Researcher: The target is a bacterial sulfurtransferase, or one domain of it, and the site is a mostly helical surface with adjoining loops. Our binder is a nanobody, with numbering sequential along each chain.

Target: MQTNPFAIRTEYVDVDGKPVATDQEGYIQDMSQWSEGFARAQAAKEGLELTSEHWDVIHYIRAHYEKHSVQAQVRDMIKHFAKTWGPEHGNNRHLHDIFPKGGPQKQGNRLAGVRRTKGEH

Starting binder: QVQLQESGGGLVQAGSSLRLACAATGSLYGIRIMGWYRQAPGKQRGMVAIIHYDGLTRYADSVKGRFTISRDNAKNTVYLQMNSLKPEDTATYYCHAVQYFSSSITTAIEDYWGQGTQVTVSS

This is the structural model for those sequences.
């Protein structure tokens, strides 16, 4: 196939003076280019100040993907964070509150440098 | 590997205070959360207080205003100051730590529990 009819415009995020390519939604094009610097730069572009809870979710998503080769589902995050944050904050509401631009799955995947899977289509 | 050792439990009267300590030893890089959980007989283990590496704290509603979690980074020790103790605070208290590993080869999450320390509050 020569051209994807759904091709997304390439954008760039500056990470310590180096451009890292994303699509126009902010998903990293090459997952090997991810760094904590990328997460910070992309969060700034999305208007999100990263807290320790954001970093916990970012690292969870990356650990999950490394182990399973698929993106984490929100139910997986809730199970983990109900344990590690307690149920008052390890729940669907709080996870969406701290990731206001698409929830923990979409915004979290962008920040964690995990591309959307084919199964979403 | 991370080892957690609790201390400071005991039998006290209602209204008293206790200070629990949890000393962490071993490979501590990547510990992002430490906390205290408790379990009374016949009940499920529940979160009491947690502290993140940057100092963010969270508490169960039942202990807010009475308990304070704190951290001494030099000693790798987390404390739970328990004031105005009530009989319903009687439980085994467990220290918990969550560690996030990240390397070029692997990324993993591990969690660790202490053996527990008994707190008994009599009326």
């Amino acid at each position: 196939m020569q051209t994807n009819p759904f091709a997304i415009r390439t954008e760039y995020v500056d990470v310590d003076g180096k451009p890292v390519a994303t699509d126009q939604e902010g998903y990293i094009q090459d997952m090997s280019q991810w760094s904590e610097g990328f997460a910070r730069a992309q969060a700034a572009k999305e208007g999100l100040e990263l807290t320790s809870e954001h970093w916990d979710v970012i690292h969870y998503i990356r650990a999950h993907y490394e182990k399973h080769s698929v993106q984490a589902q929100v139910r997986d995050m809730i199970k983990h964070f109900a344990k590690t944050w307690g149920p008052e904050h390890g729940n669907n509401r709080h996870l969406h509150d701290i990731f206001p631009k698409g929830g923990p799955q979409k915004q979290g995947n962008r920040l964690a440098g995990v591309r959307r899977t084919k199964g979403e289509h | 590997q991370v080892q957690l050792q609790e201390s400071g439990g005991g039998l006290v009267q209602a209204g008293s205070s206790l200070r629990l300590a949890c000393a962490a030893t071993g490979s501590l890089y990547g510990i992002r959360i430490m906390g205290w959980y408790r379990q009374a007989p016949g009940k499920q283990r529940g979160m009491v207080a947690i502290i993140h590496y940057d100092g963010l704290t969270r508490y169960a509603d039942s202990v807010k205003g009475r308990f304070t979690i704190s951290r001494d980074n030099a000693k790798n020790t987390v404390y739970l100051q328990m004031n105005s103790l009530k009989p319903e605070d009687t439980a085994t208290y467990y220290c918990h730590a969550v560690q996030y590993f990240s390397s070029s080869i692997t990324t993993a999450i591990e969690d660790y529990w202490g053996q527990g320390t008994q707190v008994t509050v009599s009326s």

Modeller: Every structure and binding outcome here is computed, not measured. Initially, the binder's CDR1 loop meets target Asp56, CDR2 reaches target Ser52, Glu53 and Trp85, and CDR3 lies along target His59 to Ala63.

Researcher: Would swapping the starting design for the Y100N mutant improve our hit?

Modeller: Yes, a predicted improvement, so it becomes the parent, the design we build on. In CDR3, Tyr100 rests against target His59 and hydrogen-bonds to target His80. The smaller Asn100 still packs against that His59 and hydrogen-bonds to it instead, which may explain the gain. Framework Asp61 also picks up contact with target Glu88.

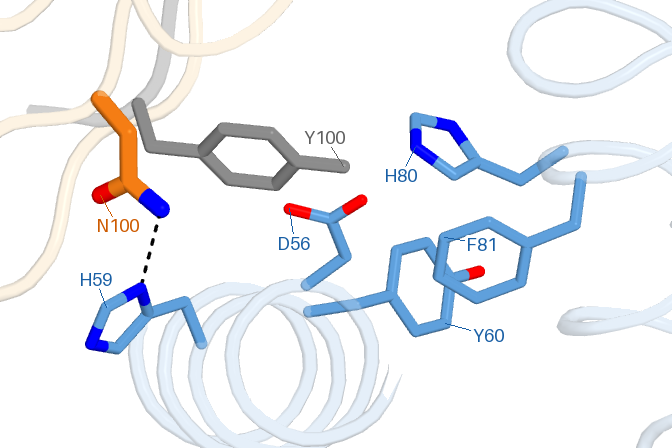
Y100N near target His59 and His80, with the old side chain gray, the new one orange and target residues blue. Each close-up shows one of several predicted models, with close polar atoms joined by dashes; some don't hold up in repeat predictions, and the text doesn't count them.

Researcher: Is S104R with I109L expected to keep, gain or lose binding?

Modeller: It is expected to keep it, and the parent stays. In CDR3, Leu109 covers target Tyr60 and Ala63 as isoleucine does, so either hydrophobic shape seems acceptable. Binder position 104 only grazes the target as serine or arginine.

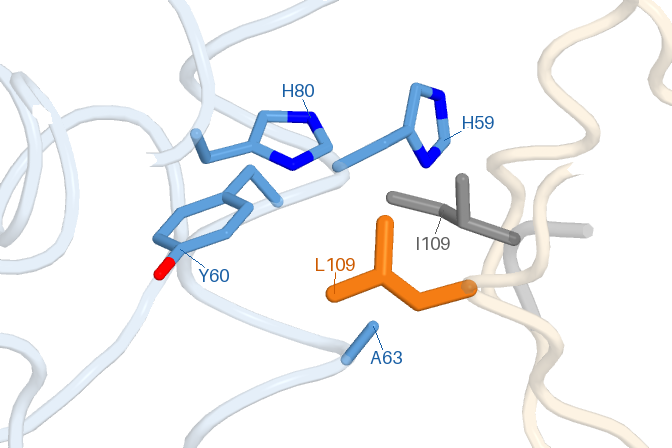
I109L beside target Tyr60 and Ala63.

Researcher: If we swap in I33S and H52R, does the binder hold on any differently?

Modeller: Yes, its predicted hold is far weaker. In the parent, CDR1's Ile33 hardly reaches the target, while CDR2's His52 sits against target Ser52 and hydrogen-bonds to target Asp56. Arginine may be too long there, but the mutant has no reliable placement, and neither substitution can be singled out.

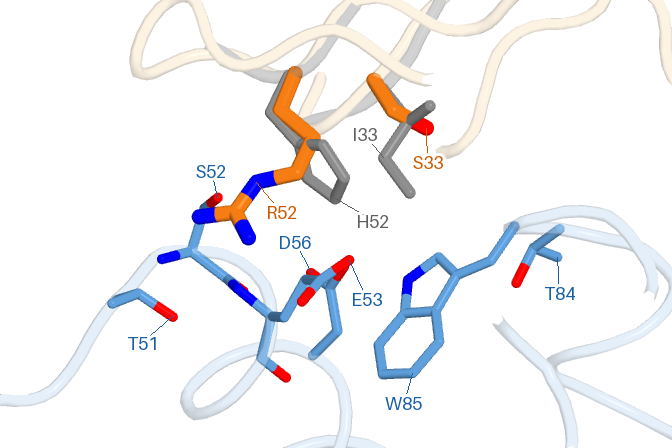
H52R and I33S laid onto the parent's pose, near target Ser52, Asp56 and Trp85.

Researcher: Would D54S with T107L improve on the parent?

Modeller: No, a large predicted setback. Replacing CDR2's Asp54 removes a hydrogen bond to target Ser52. In CDR3, Leu107 packs against target Tyr60 and Ala63 but lacks threonine's backbone hydrogen bond to target Glu66. The binder shifts, and its Ile50 leaves target Trp85, so the damage may extend beyond the substituted positions.

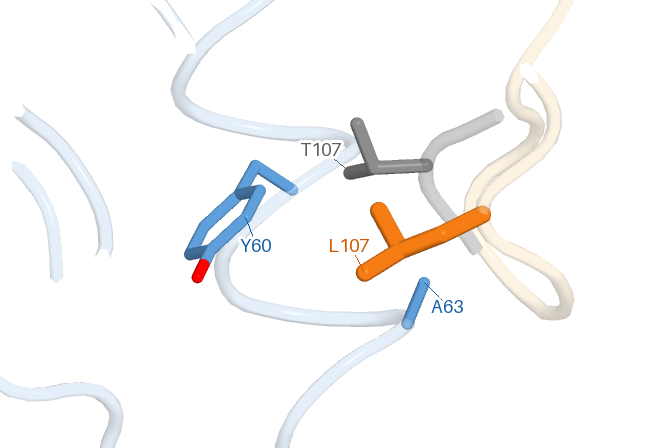
T107L near target Tyr60 and Ala63, with the parent laid onto the new pose.

Researcher: Should I50D with S102L keep, gain or lose binding?

Modeller: It is predicted to lose a great deal. The parent's Ile50, in CDR2, lies against target Trp85, and its Ser102, in CDR3, against target His59. Burying a charge beside tryptophan is plausibly costly, though there is no dependable pose to confirm that, and the bulkier leucine could contribute.

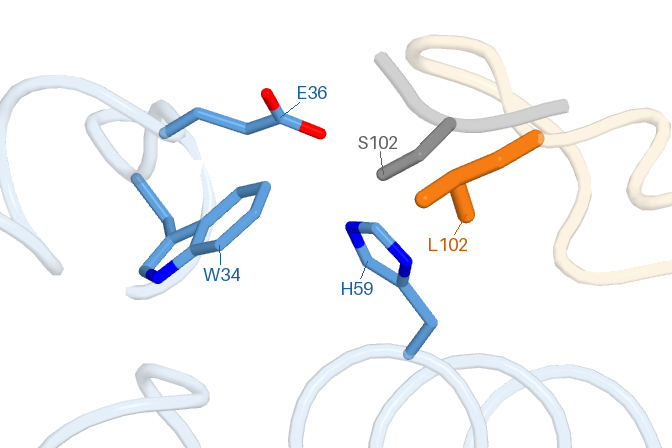
S102L laid onto the parent's pose, near target Trp34, Glu36 and His59.

Researcher: Do I33R and S102G change how the binder holds on?

Modeller: Yes, it is predicted to hold better, and both substitutions carry forward. Where binder Ile33 only brushes the surface, Arg33 forms a salt bridge with target Asp56. Binder Gly102 gives up serine's contact with target His59, and binder His52 moves its hydrogen bond from target Asp56 to Ser52. The new charge pair is a plausible cause, although this mutant cannot separate the two substitutions.

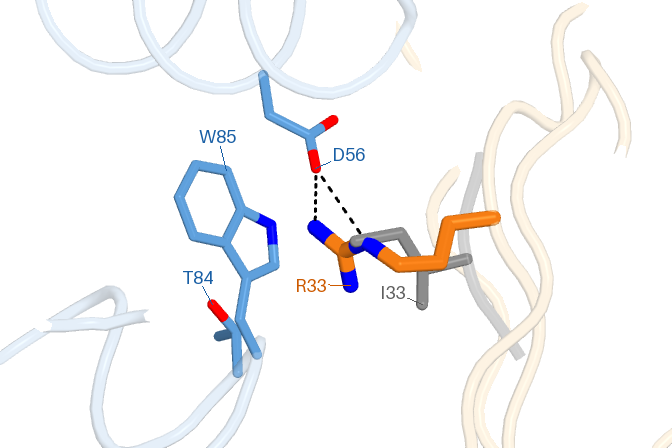
I33R with target Asp56, Thr84 and Trp85.

Researcher: Would trading this parent for the mutant with N100D and S104R improve our hit?

Modeller: No, a predicted setback. Binder Asn100's hydrogen bond to target His59 disappears, and aspartate puts a negative charge near target Glu36. Binder Arg104 remains peripheral. Repulsion is a reasonable suspect, and CDR3 also loses contacts with target Ala63 and Glu66.

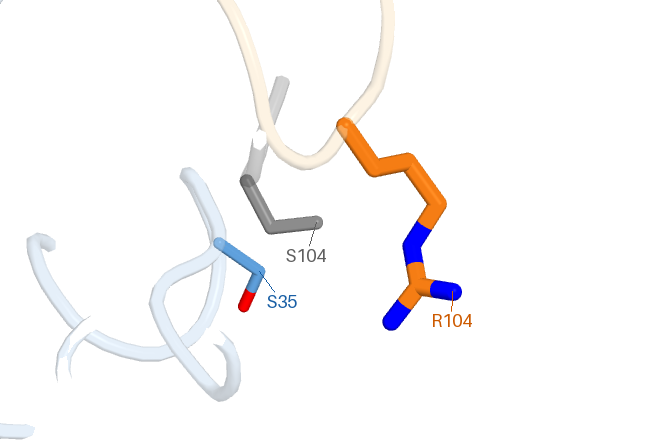
S104R near target Ser35, with the parent laid onto the new pose.

Researcher: What is expected of S104Y with T106I: binding kept, gained or lost?

Modeller: Kept, by prediction, so the parent stands. Binder Tyr104 skims a different patch from serine, around target Glu36, while binder Ile106 loses threonine's faint touch on target Glu66. Neither CDR3 side chain appears to bear much load.

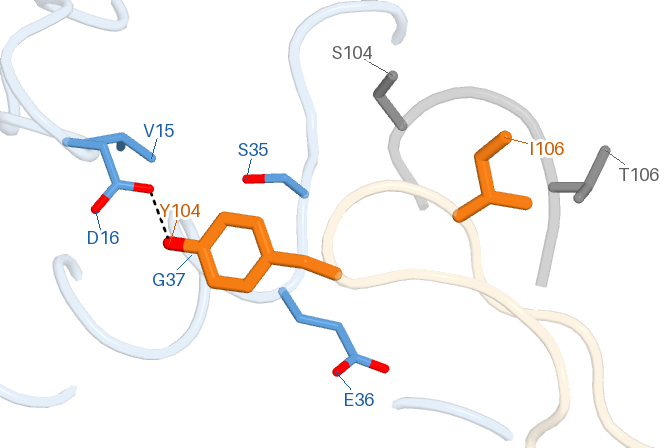
S104Y and T106I with target Val15, Asp16 and Glu36, the parent laid onto the new pose.

Researcher: With R33Y and L56R, does the binder hold on differently?

Modeller: Yes, it loses much of its predicted hold. Tyrosine cannot reproduce binder Arg33's salt bridge to target Asp56, and CDR2's Leu56 normally packs against target Glu53. Arginine might seem suited to that acidic neighbour, but this mutant finds no convincing pose, so its separate effect is unknown.

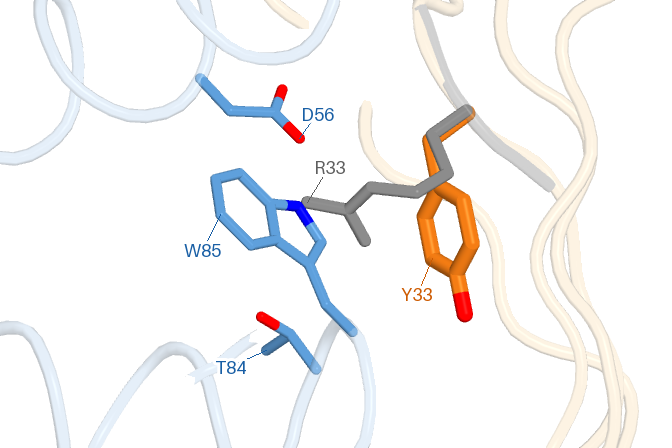
R33Y laid onto the parent's pose, near target Asp56, Thr84 and Trp85.

Researcher: Would R33V alone be an improvement?

Modeller: No, a large predicted setback. Short, uncharged valine scarcely reaches target Asp56, and the salt bridge is gone. New contacts elsewhere, with target Glu36 and Trp34, do not compensate. This single substitution isolates the value of binder Arg33, probably its reach and charge together.

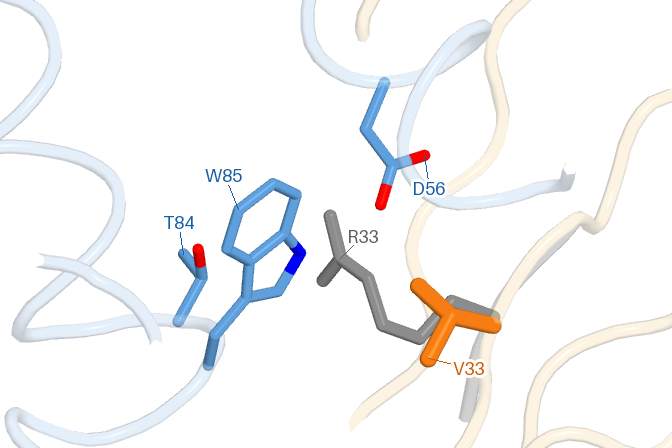
R33V beside target Asp56, Thr84 and Trp85.

Researcher: Is R33S with I105H likely to keep, gain or lose binding?

Modeller: It is predicted to lose binding. The binder shifts, and its Ser33 hydrogen-bonds to the backbone of target Thr84, apparently a poor exchange for the salt bridge to target Asp56. In CDR3, His105 makes no lasting contact, where isoleucine only grazes target Glu66.

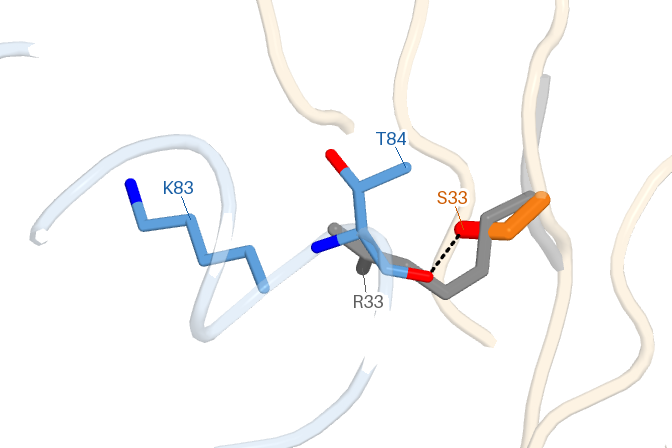
R33S near target Lys83 and Thr84, with the parent laid onto the new pose.

Researcher: If we swap in R58G and I105T, does the hold change?

Modeller: Yes, the predicted hold drops sharply. CDR2's Arg58 forms a salt bridge with target Glu53 and both hydrogen-bonds to and packs against target His89. Glycine has no side chain to do any of this. Binder position 105 stays marginal as threonine, so losing arginine is the likelier cause.

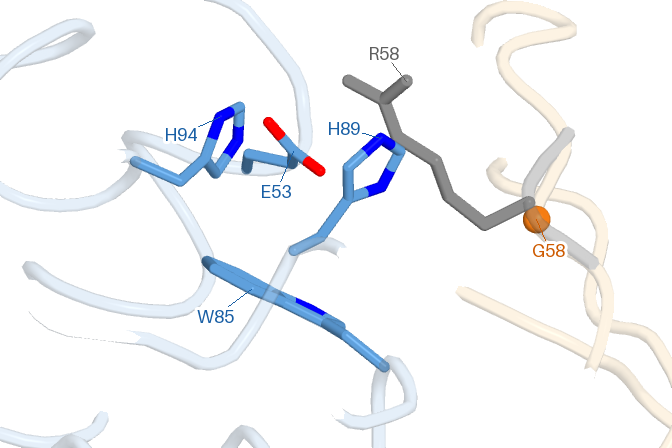
R58G with target Glu53, Trp85, His89 and His94.

Researcher: Would replacing the parent with the I105V mutant improve our hit?

Modeller: No, the prediction is a lateral change, and the parent stays. Both side chains merely brush target Glu66, so trimming a carbon probably matters little. Binder Gly102 gains a backbone hydrogen bond to target Glu36 without evident benefit.

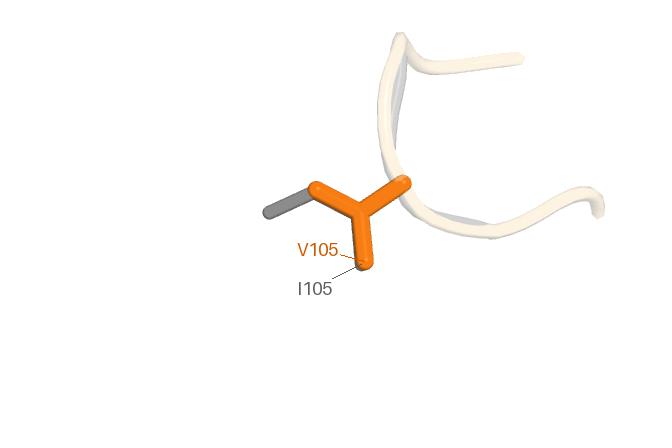
I105V, with no target residue close enough to be drawn.

Researcher: Should F101Y keep, gain or lose binding?

Modeller: It is expected to keep it, leaving the parent unchanged. CDR3's Phe101 has no persistent contact, and tyrosine, with its added hydroxyl, only just reaches target Glu36 and His59. Binder Arg32 gains a salt bridge to that glutamate, and the contacts don't explain why this brings no advantage.

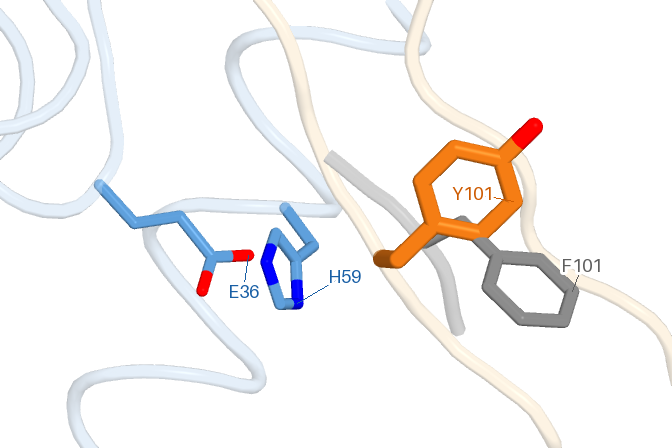
F101Y near target Glu36 and His59.

Researcher: Does the binder hold on differently with I50L and D54R?

Modeller: Yes, it is predicted to hold far less well. The parent's Asp54 hydrogen-bonds to both the backbone and side chain of target Ser52, an acceptor role that arginine is ill suited to fill. Leucine might also fit target Trp85 less neatly than binder Ile50. Without a trustworthy pose, both remain inferences.

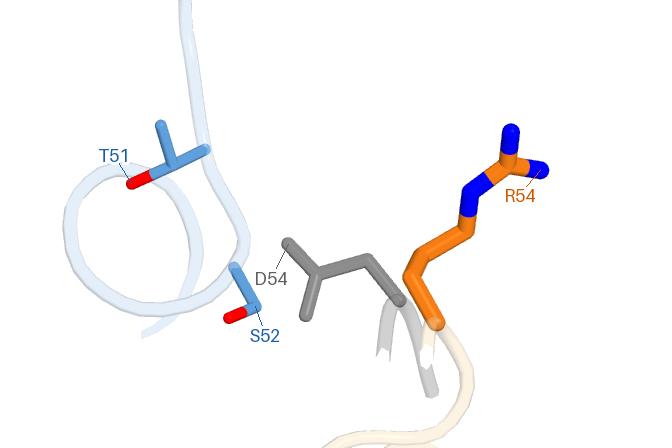
D54R laid onto the parent's pose, near target Thr51 and Ser52.

Researcher: Would H52K with S104Y improve on the parent?

Modeller: No, a large predicted setback, with no settled placement. Binder His52 nestles against target Ser52 and hydrogen-bonds to it, which flexible lysine may not reproduce. Binder Ser104 has only glancing contacts, and S104Y is tolerated alongside T106I, so suspicion falls mainly on H52K.

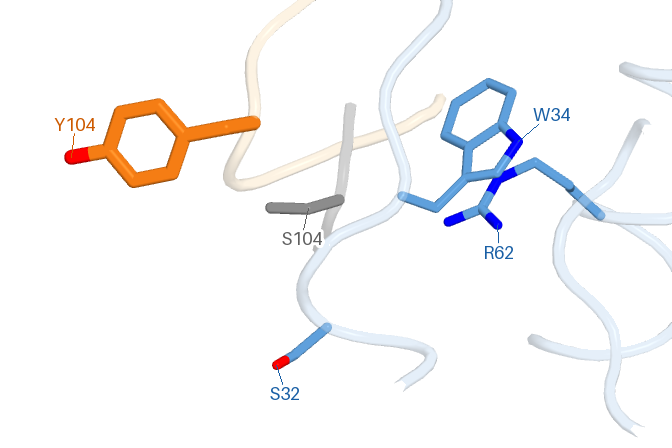
S104Y laid onto the parent's pose, near target Ser32, Trp34 and Arg62.

Researcher: Is N100Y with F101Y expected to keep, gain or lose binding?

Modeller: It is expected to gain binding, and it becomes the parent. Binder Asn100 offers a hydrogen bond to target His59, whereas Tyr100 spreads across target Trp55, Asp56 and His59 and hydrogen-bonds to that aspartate's backbone and side chain. The backbone of binder Tyr101 now bonds to the histidine.

F101Y alone is neutral, which points to N100Y or to the pair cooperating. This reverses the earlier, favorable Y100N, but the restored tyrosine has different contacts, perhaps because binder Arg33 and Gly102 alter its surroundings.

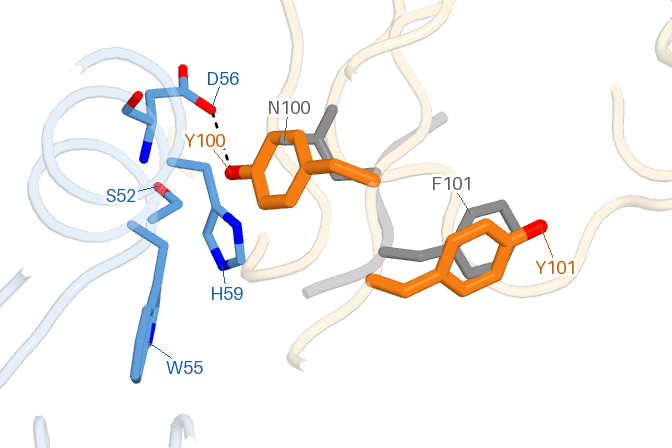
N100Y and F101Y with target Trp55, Asp56 and His59.

Researcher: If we swap in D54R and L56D, does the binder hold on any differently?

Modeller: Yes, its predicted hold is much weaker, so the parent stays. No credible pose emerges. Binder Asp54's hydrogen bonds to target Ser52 are presumably lost, and replacing binder Leu56 with aspartate would put a like charge beside target Glu53. Either could be responsible.

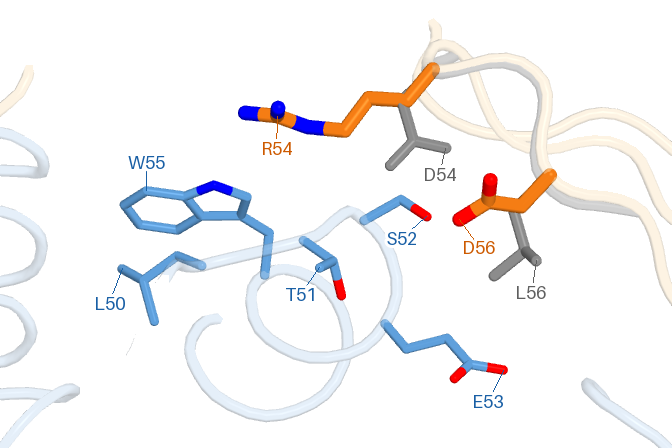
D54R and L56D laid onto the parent's pose, near target Ser52, Glu53 and Trp55.

Researcher: Which design comes out best overall?

Modeller: The one carrying I33R, F101Y and S102G, with its original Tyr100 restored. Its predicted binding is far better than the starting design's, and its interface is modelled with confidence.

Final binder: QVQLQESGGGLVQAGSSLRLACAATGSLYGIRRMGWYRQAPGKQRGMVAIIHYDGLTRYADSVKGRFTISRDNAKNTVYLQMNSLKPEDTATYYCHAVQYYGSSITTAIEDYWGQGTQVTVSS

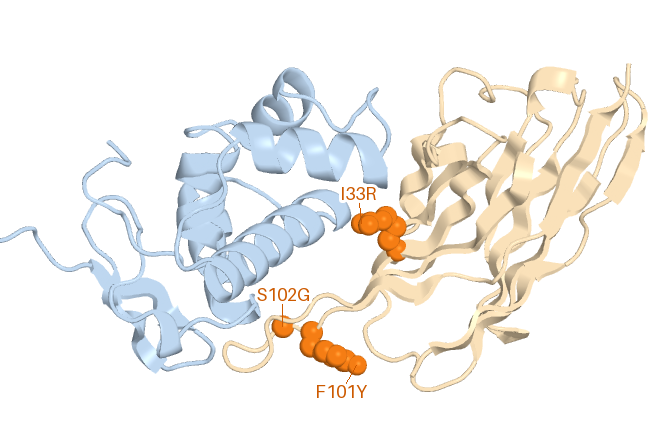
The final complex, with the target pale blue, the binder pale orange and side chains that differ from the start as orange spheres.

Researcher: What does this target want from a binder?

Modeller: The predictions favor long, positive side chains facing its acidic helix: binder Arg33 at target Asp56, the best-isolated case, and binder Arg58 at target Glu53 and His89. Around target Ser52 they favor compact hydrogen-bonding partners, binder His52 and Asp54, flanked by hydrophobic packing from binder Ile50 on target Trp85 and binder Leu56 on target Glu53. The CDR2 evidence all comes from paired substitutions, so individual roles are less certain.

In CDR3, they favor tyrosine at 100, against target Trp55, Asp56 and His59, when the binder also has Arg33, Tyr101 and Gly102. Binder position 109 accepts isoleucine or leucine, and 104 to 106 tolerate some variety.

They disfavor replacing binder Arg33 or Arg58, and every mutant with aspartate at binder position 50, 56 or 100 fares worse. So does every mutant adding arginine or lysine at binder position 52, 54 or 56. Even on this acidic surface, positive charge appears to help only where it reaches a partner without displacing a good contact.